The target is an HTH hxlR-type domain-containing protein with this sequence: MSTKIKEHSSNAHNLRVLADHCQVNEVLKSIGPRWKMQILFCISKEVYQFSRLKKVFPSISDQILGKRLCELVKENLTVKNEIPDTVPLQYKYEVTAKGMALLEIVQQLHLWGLKDWNINR

The starting design is a minibinder of 71 residues: SEPAFMRFWNRLNEKRDEAEQVVAETSDPEEQERRIAAIARELAREFAGPGARPFMEPIILTLLEGGLAGQ

The binder meets a mostly helical site with its first and third helices. On the first, Phe5, Met6, Phe8 and Trp9 cover a patch that includes the target's Ile31, Met37, Phe41, Val106 and His110, while polar residues further along gather around the target's Arg34. The third helix and the loop before it lie across the target's Leu28, Lys29, Leu109, Trp112 and Gly113. All structures here are predicted, and every verdict on binding is computed from them rather than measured.

How is the predicted thermodynamic favourability of binding affected by Ala52→Ser together with Thr62→Glu?

Both sit in the binder's third helix, Ala52 against the target's Gly113 and Thr62 against its Leu28 and Lys29. Predicted favourability goes down, so the starting design stays. The mutant cannot be placed reliably on the target. Added polarity at either contact could be responsible, but the pair does not separate the two.

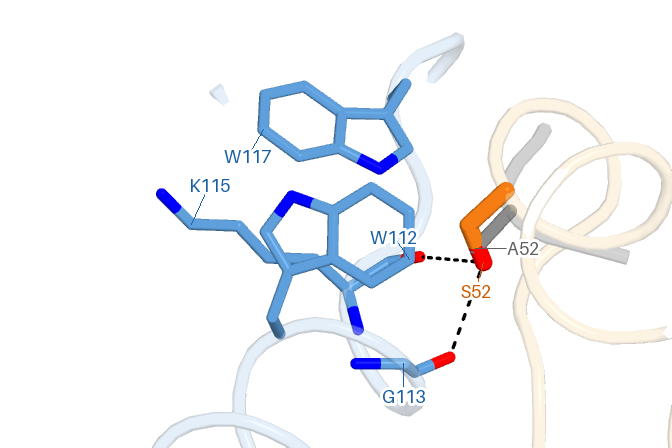
Ala52→Ser is shown near the target's Trp112 and Gly113, with the old side chain in gray, the new one in orange and target residues in blue. The close-ups each come from a single predicted structure, whose polar contacts are dashed; a bond that most other predictions lack is treated as absent in the text.

Does combining Glu30→Asp with Ala48→Leu favour or disfavour modelled binding?

The binder's Glu30, in the second helix, has no lasting contact with the target, while Ala48, in a loop, rests on the target's Gly113. The pair is predicted to disfavour binding and is dropped. No dependable bound arrangement emerges. Leucine may be too bulky so near the target's backbone, though aspartate could also weaken the second helix.

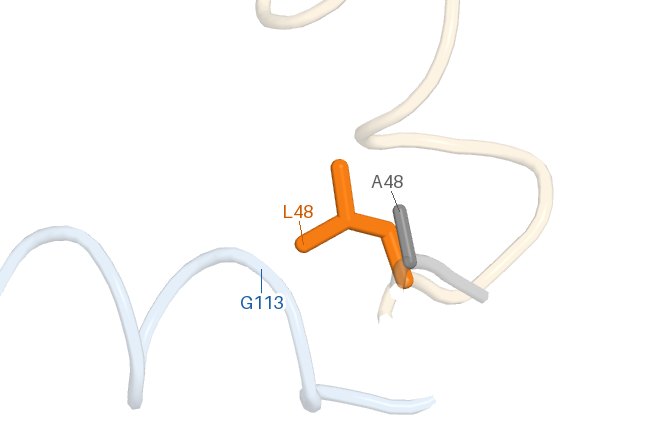
Ala48→Leu is shown beside the target's Gly113.

Does the Leu12→Phe mutant lose predicted affinity for the target?

Leu12, in the binder's first helix, only grazes the target's Gly32. Predicted affinity is preserved, and with no gain the mutation is not kept. The ring settles against Gly32, and the binder's Asn13 gains a hydrogen bond to the target's Gln38. However, the binder's Trp9 and Arg16 lose hydrogen bonds and its Glu20 loses a salt bridge, so the changes may cancel out.

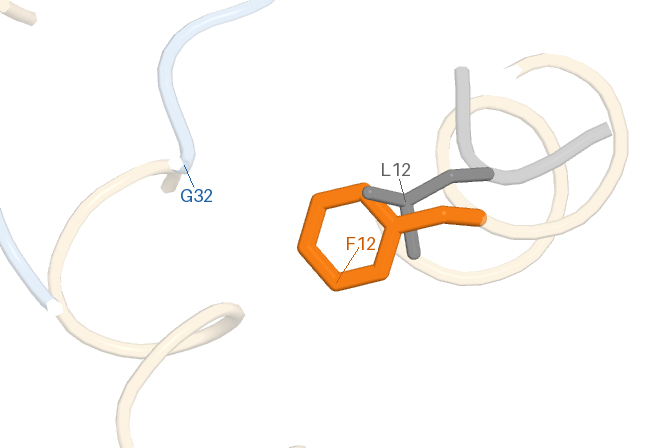
Leu12→Phe is shown next to the target's Gly32.

Does Leu61→Val leave the binder's computed affinity intact?

Leu61 belongs to the third helix but does not consistently touch the target. Yes, computed affinity is intact, and the starting design remains the best so far. Valine also stays out of the interface, which probably explains why a smaller hydrophobic side chain matters little here.

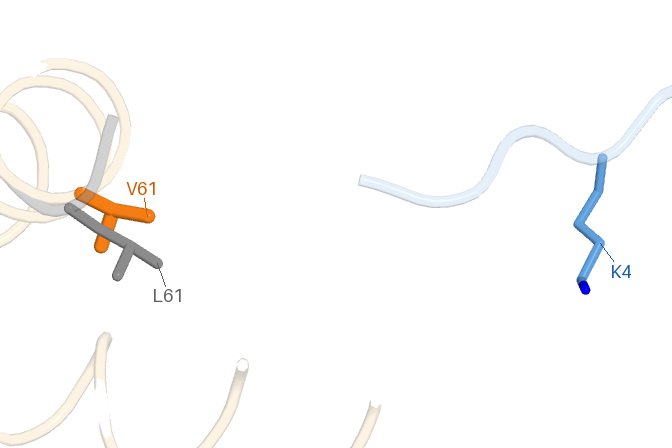
Leu61→Val is shown with the target's Lys4.

Is predicted binding enhanced by Thr62→Asp?

The binder's Thr62 lies against the target's Leu28 and Lys29. No, predicted binding is diminished, and threonine stays. The mutant has no trustworthy position on the target. A nearby lysine might seem to invite an acid, but both mutants with one here fare worse, suggesting that a charge is costly to bury beside Leu28.

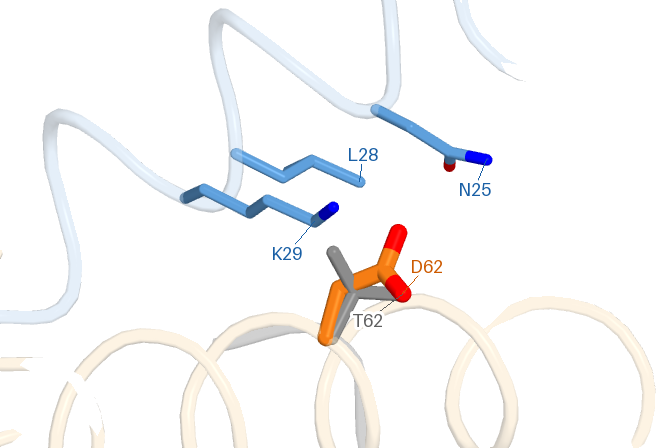
Thr62→Asp is shown overlaid on the earlier design's pose, with the target's Asn25, Leu28 and Lys29.

Should Leu12→His with Phe55→Val be avoided?

The binder's Leu12 brushes the target's Gly32, and Phe55, in the third helix, leans on the target's Trp112. No, the pair greatly boosts predicted binding, and this mutant becomes the best design so far. His12 forms a hydrogen bond to the backbone of Gly32, while Val55 keeps the contact with Trp112. The binder's Asn13 trades its hydrogen bond with the target's Arg34 for bonds to Gln38 and the Trp35 backbone, and its Met56 reaches the target's Leu109, although its Arg16 and Glu20 lose polar contacts. Histidine may satisfy an exposed backbone group, and valine may let the helix settle closer, but neither can take the credit alone.

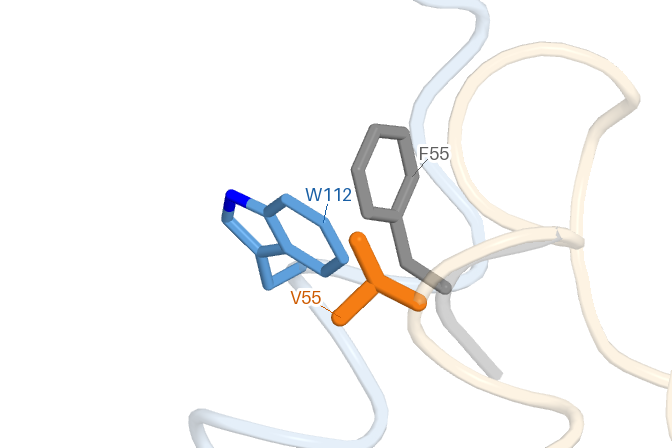
Phe55→Val is shown against the target's Trp112.

How does Asp17→Pro affect the computed favourability of binding?

Asp17, in the binder's first helix, forms a salt bridge with the target's Arg34. Computed favourability goes down sharply, and aspartate is retained. Proline touches Arg34 but cannot pair with its charge, and the binder's Asn13 loses its hydrogen bond to the target's Gln38. Proline also lacks the backbone hydrogen that a helix relies on, so distortion probably adds to the cost.

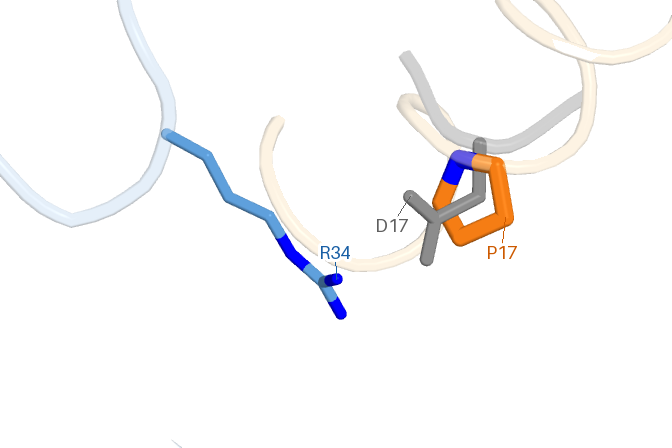
Asp17→Pro is shown beside the target's Arg34.

Is Ala4→Pro expected to favour or disfavour binding?

Ala4 sits at the start of the binder's first helix, with no regular target contact. The mutation is predicted to do neither and is left out. Pro4 just reaches the target's His110. The binder's Pro3 replaces its Glu2 against the target's Phe41, and Glu2 loses its salt bridge to the target's Lys45. A helix's first turn usually tolerates proline, which may explain why it does no harm here.

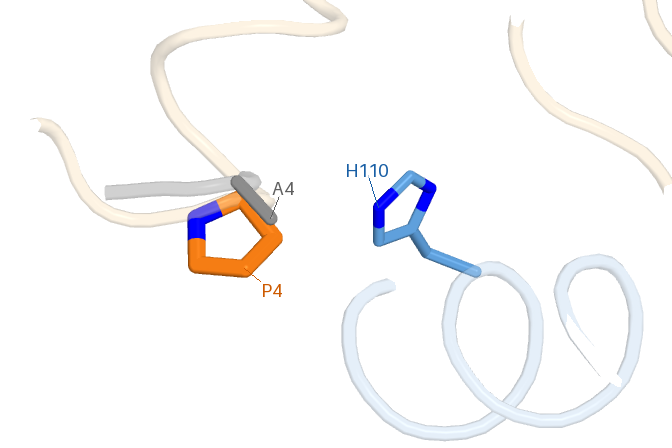
Ala4→Pro is shown near the target's His110.

Does the Ala4→Leu mutant lose modelled affinity?

The same short alanine makes no steady contact at the edge of the site. No, the mutant gains a great deal of modelled affinity, and Leu4 joins His12 and Val55 in the best design so far. Leucine lies against the target's His110 and Leu114. The binder's Glu2 and Pro3 shift their contacts just as in the neutral proline mutant, so the gain more likely comes from leucine's longer hydrophobic reach.

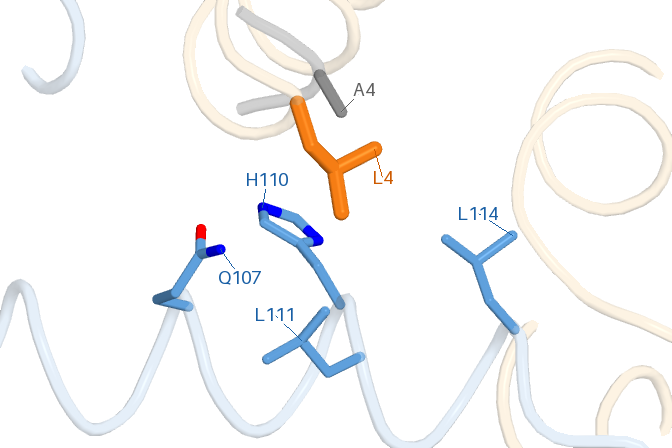
Ala4→Leu is shown among the target's Gln107, His110, Leu111 and Leu114.

Does Ile59→Trp leave predicted affinity intact?

Ile59, midway along the binder's third helix, nestles against the target's Leu28 and Leu109. No, predicted affinity drops steeply, so isoleucine stays. Tryptophan touches both leucines, but the binder's Met56 loses Leu109 and its Gly70 loses a backbone hydrogen bond to the target's Arg68. The large ring probably props the helix away from a surface that isoleucine already fits.

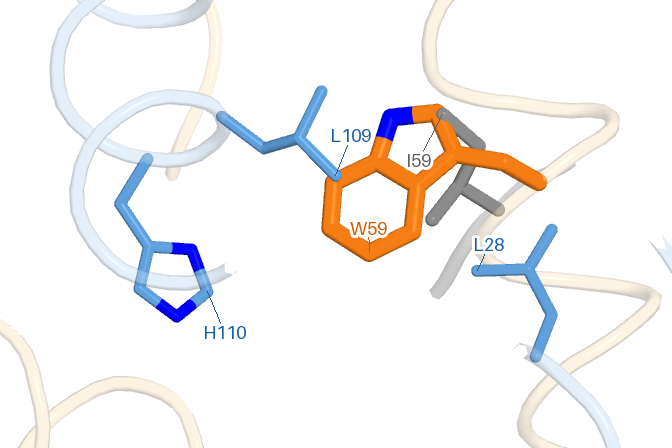
Ile59→Trp is shown with the target's Leu28, Leu109 and His110.

Is computed binding enhanced by Gly67→Ala?

Gly67, late in the binder's third helix, lightly touches the target's Gly32 and Pro33. Yes, computed binding is enhanced, and Ala67 is carried forward. Alanine touches the same residues just as lightly, so the contacts do not explain the gain. It may steady the helix, since it favours that shape much more than flexible glycine does.

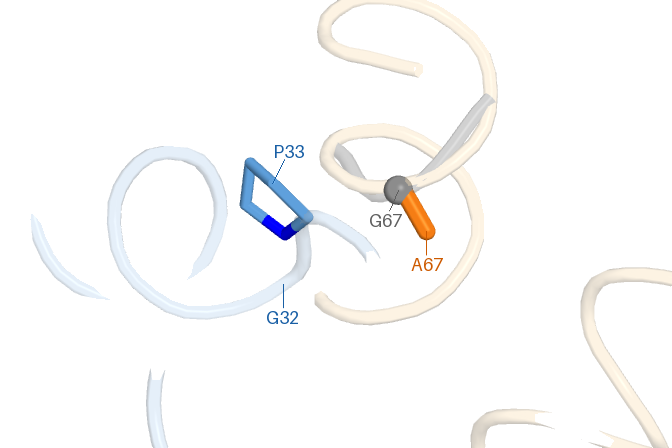
Gly67→Ala is shown beside the target's Gly32 and Pro33.

Should Ala52→Ile with Ile59→Tyr be avoided?

In the best design so far, Ala52 meets the target's Trp112 and Gly113, and Ile59 meets its Leu28 and Leu109. Yes, predicted binding drops heavily, and neither mutation is kept. No convincing complex is found, so the new contacts are unknown. Both mutations add bulk, and the tryptophan mutant makes a ring at position 59 suspect, but crowding at position 52 may contribute too.

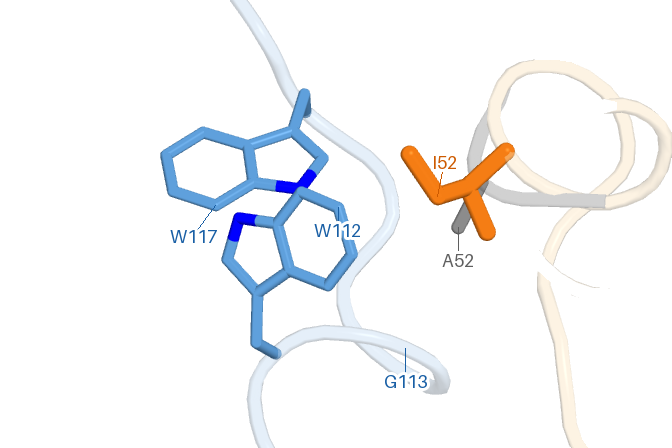
Ala52→Ile is shown with the target's Trp112, Gly113 and Trp117.

What happens to the modelled favourability of binding with His12→Tyr?

The binder's His12 is hydrogen bonded to the backbone of the target's Gly32. Modelled favourability goes down a long way, and histidine stays. Tyrosine makes that bond too and presses against Gly32, but the binder's Asn13 loses its bond to the backbone of the target's Trp35. Bonding to Gly32 is apparently not enough, and the longer side chain may displace its neighbour where the compact histidine fits.

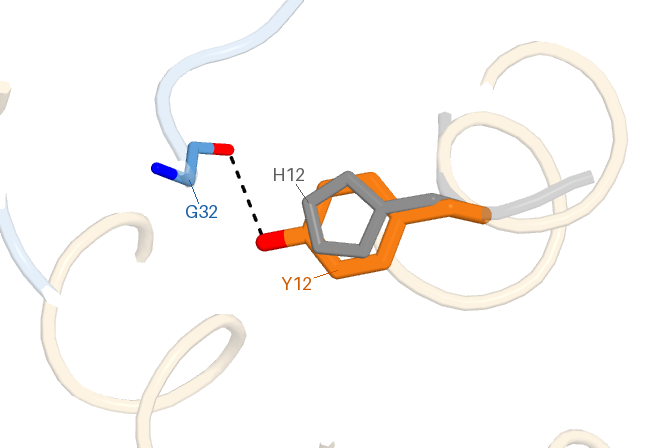
His12→Tyr is shown next to the target's Gly32.

Does Leu63→Val favour or disfavour predicted binding?

Leu63, in the binder's third helix, sits against the target's Leu28 and Ile31. The mutation strongly disfavours predicted binding and is set aside. Valine still touches both residues, while the binder's Asn10 loses a hydrogen bond to the target's Gln38. The contacts hardly explain so large a drop. Being shorter and branched near the backbone, valine may fill the space less well and suit the helix less.

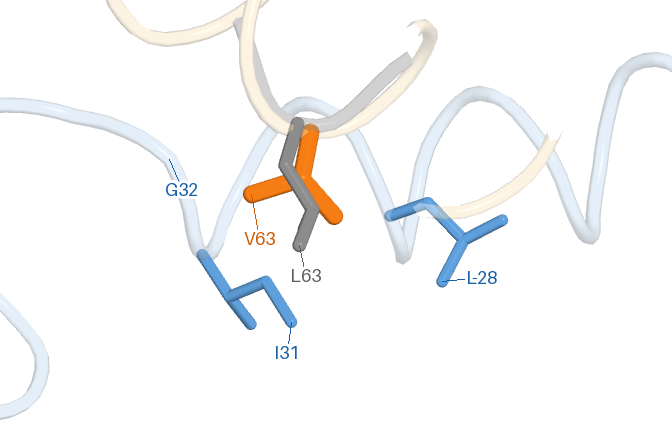
Leu63→Val is shown with the target's Leu28, Ile31 and Gly32.

Does the Met56→Gln mutant lose computed affinity?

Met56 extends from the binder's third helix to the target's Leu109, Trp112 and Gly113. Yes, much computed affinity is lost, and methionine is retained. The mutant cannot be positioned with any certainty. Glutamine is about as long as methionine, so the likely trouble is its polar amide, which would give up water to enter a largely hydrophobic spot.

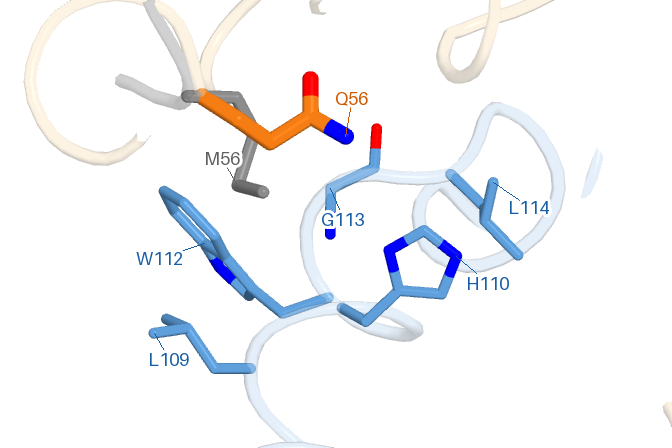
Met56→Gln is shown among the target's Leu109, Trp112 and Gly113.

Do Ala52→Val and Gly66→Tyr together leave modelled affinity intact?

The binder's Ala52 rests on the target's Trp112 and Gly113, while Gly66, further along the same helix, skims its Lys29, Gly32 and Pro33. No, modelled affinity drops sharply, and the pair is discarded. Val52 keeps alanine's partners, and Tyr66 lies along the target's Leu28 and Lys29 with a hydrogen bond to its Asn25. Yet the binder's Asn10 and Asn13 lose their bonds to the target's Gln38, and Asn13 loses the one to Trp35. Extra bulk at either position may shift the binder, buying local contacts at the first helix's expense.

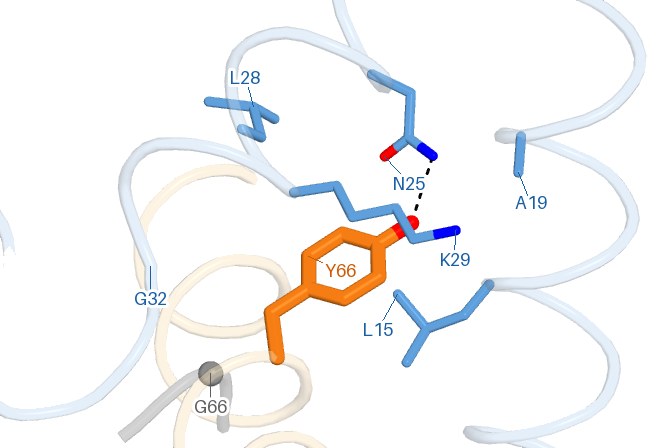
Gly66→Tyr is shown near the target's Asn25, Leu28, Lys29 and Gly32.

Is binding expected to be enhanced by Gln71→Asp?

Gln71, the binder's C-terminal residue, makes a backbone hydrogen bond to the target's Arg68. No, predicted binding is essentially unaltered, and glutamine stays. Aspartate forms a salt bridge with Arg68 instead, but a charge pair at a chain end, probably mobile and exposed to water, may be worth little.

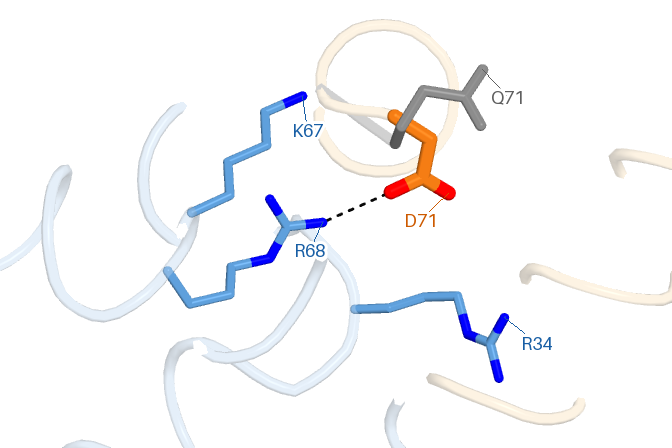
Gln71→Asp is shown with the target's Arg34, Lys67 and Arg68.

Should Leu61→Ile be avoided?

The binder's Leu61 still has no lasting contact with the target. The mutation need not be avoided, as it is predicted to be neutral, though it is not carried forward. Isoleucine, like valine before it, stays clear of the interface, suggesting that similar hydrophobic residues are interchangeable here.

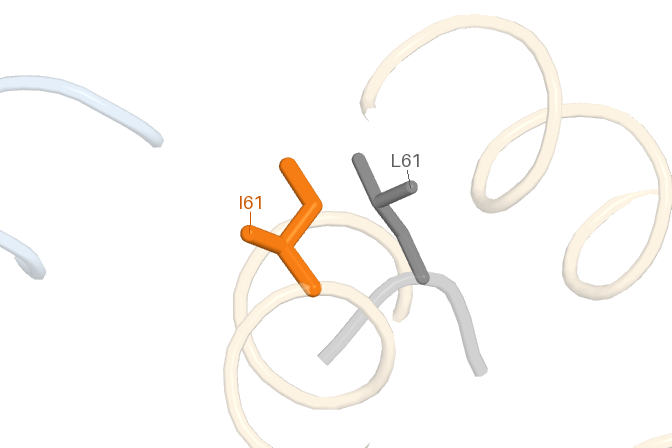
Leu61→Ile is shown with no target residue close enough to draw.

Which design is best overall?

It carries Ala4→Leu, Leu12→His, Phe55→Val and Gly67→Ala. Its interface is modelled with confidence, and it is predicted to bind far better than the starting design.

Its sequence is: SEPLFMRFWNRHNEKRDEAEQVVAETSDPEEQERRIAAIARELAREFAGPGARPVMEPIILTLLEGALAGQ

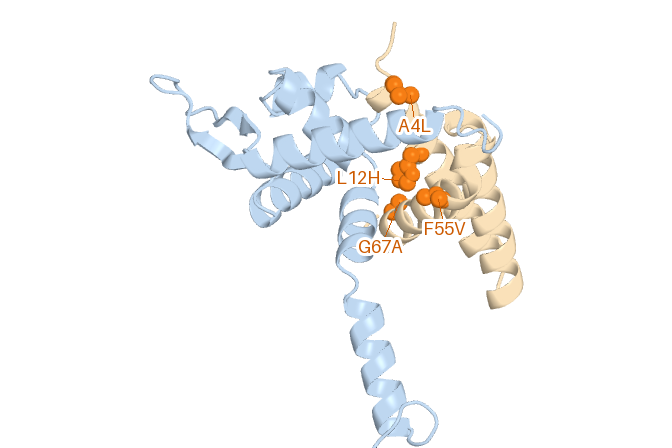
The whole final complex is shown with the target in pale blue, the binder in pale orange and the side chains that differ from the start as orange spheres.

What does this target want from a binder?

On the binder's first helix, the predictions favour a leucine at position 4 that reaches the target's His110 and Leu114, beside the unvaried hydrophobic contacts of Phe5, Met6, Phe8 and Trp9. A polar stretch follows, in which a compact His12 bonds to the target's Gly32, Asn10 and Asn13 bond to its Gln38, and Asp17 pairs with its Arg34.

On the third helix, they favour hydrophobic side chains of moderate size, with Met56, Ile59 and Leu63 covering the target's Leu28, Ile31, Leu109 and Trp112. Around these sit a small Ala52, an uncharged Thr62, a helix-friendly Ala67 and Val55, whose benefit is seen only together with His12. Positions 61 and 71 show some freedom.

The predictions argue against proline at binder position 17, tyrosine at 12, a polar residue at 56, large rings at 59, acids at 62 and a shorter side chain at 63. Less certainly, since the evidence comes from paired mutations, they also discourage added bulk at 48, 52 and 66.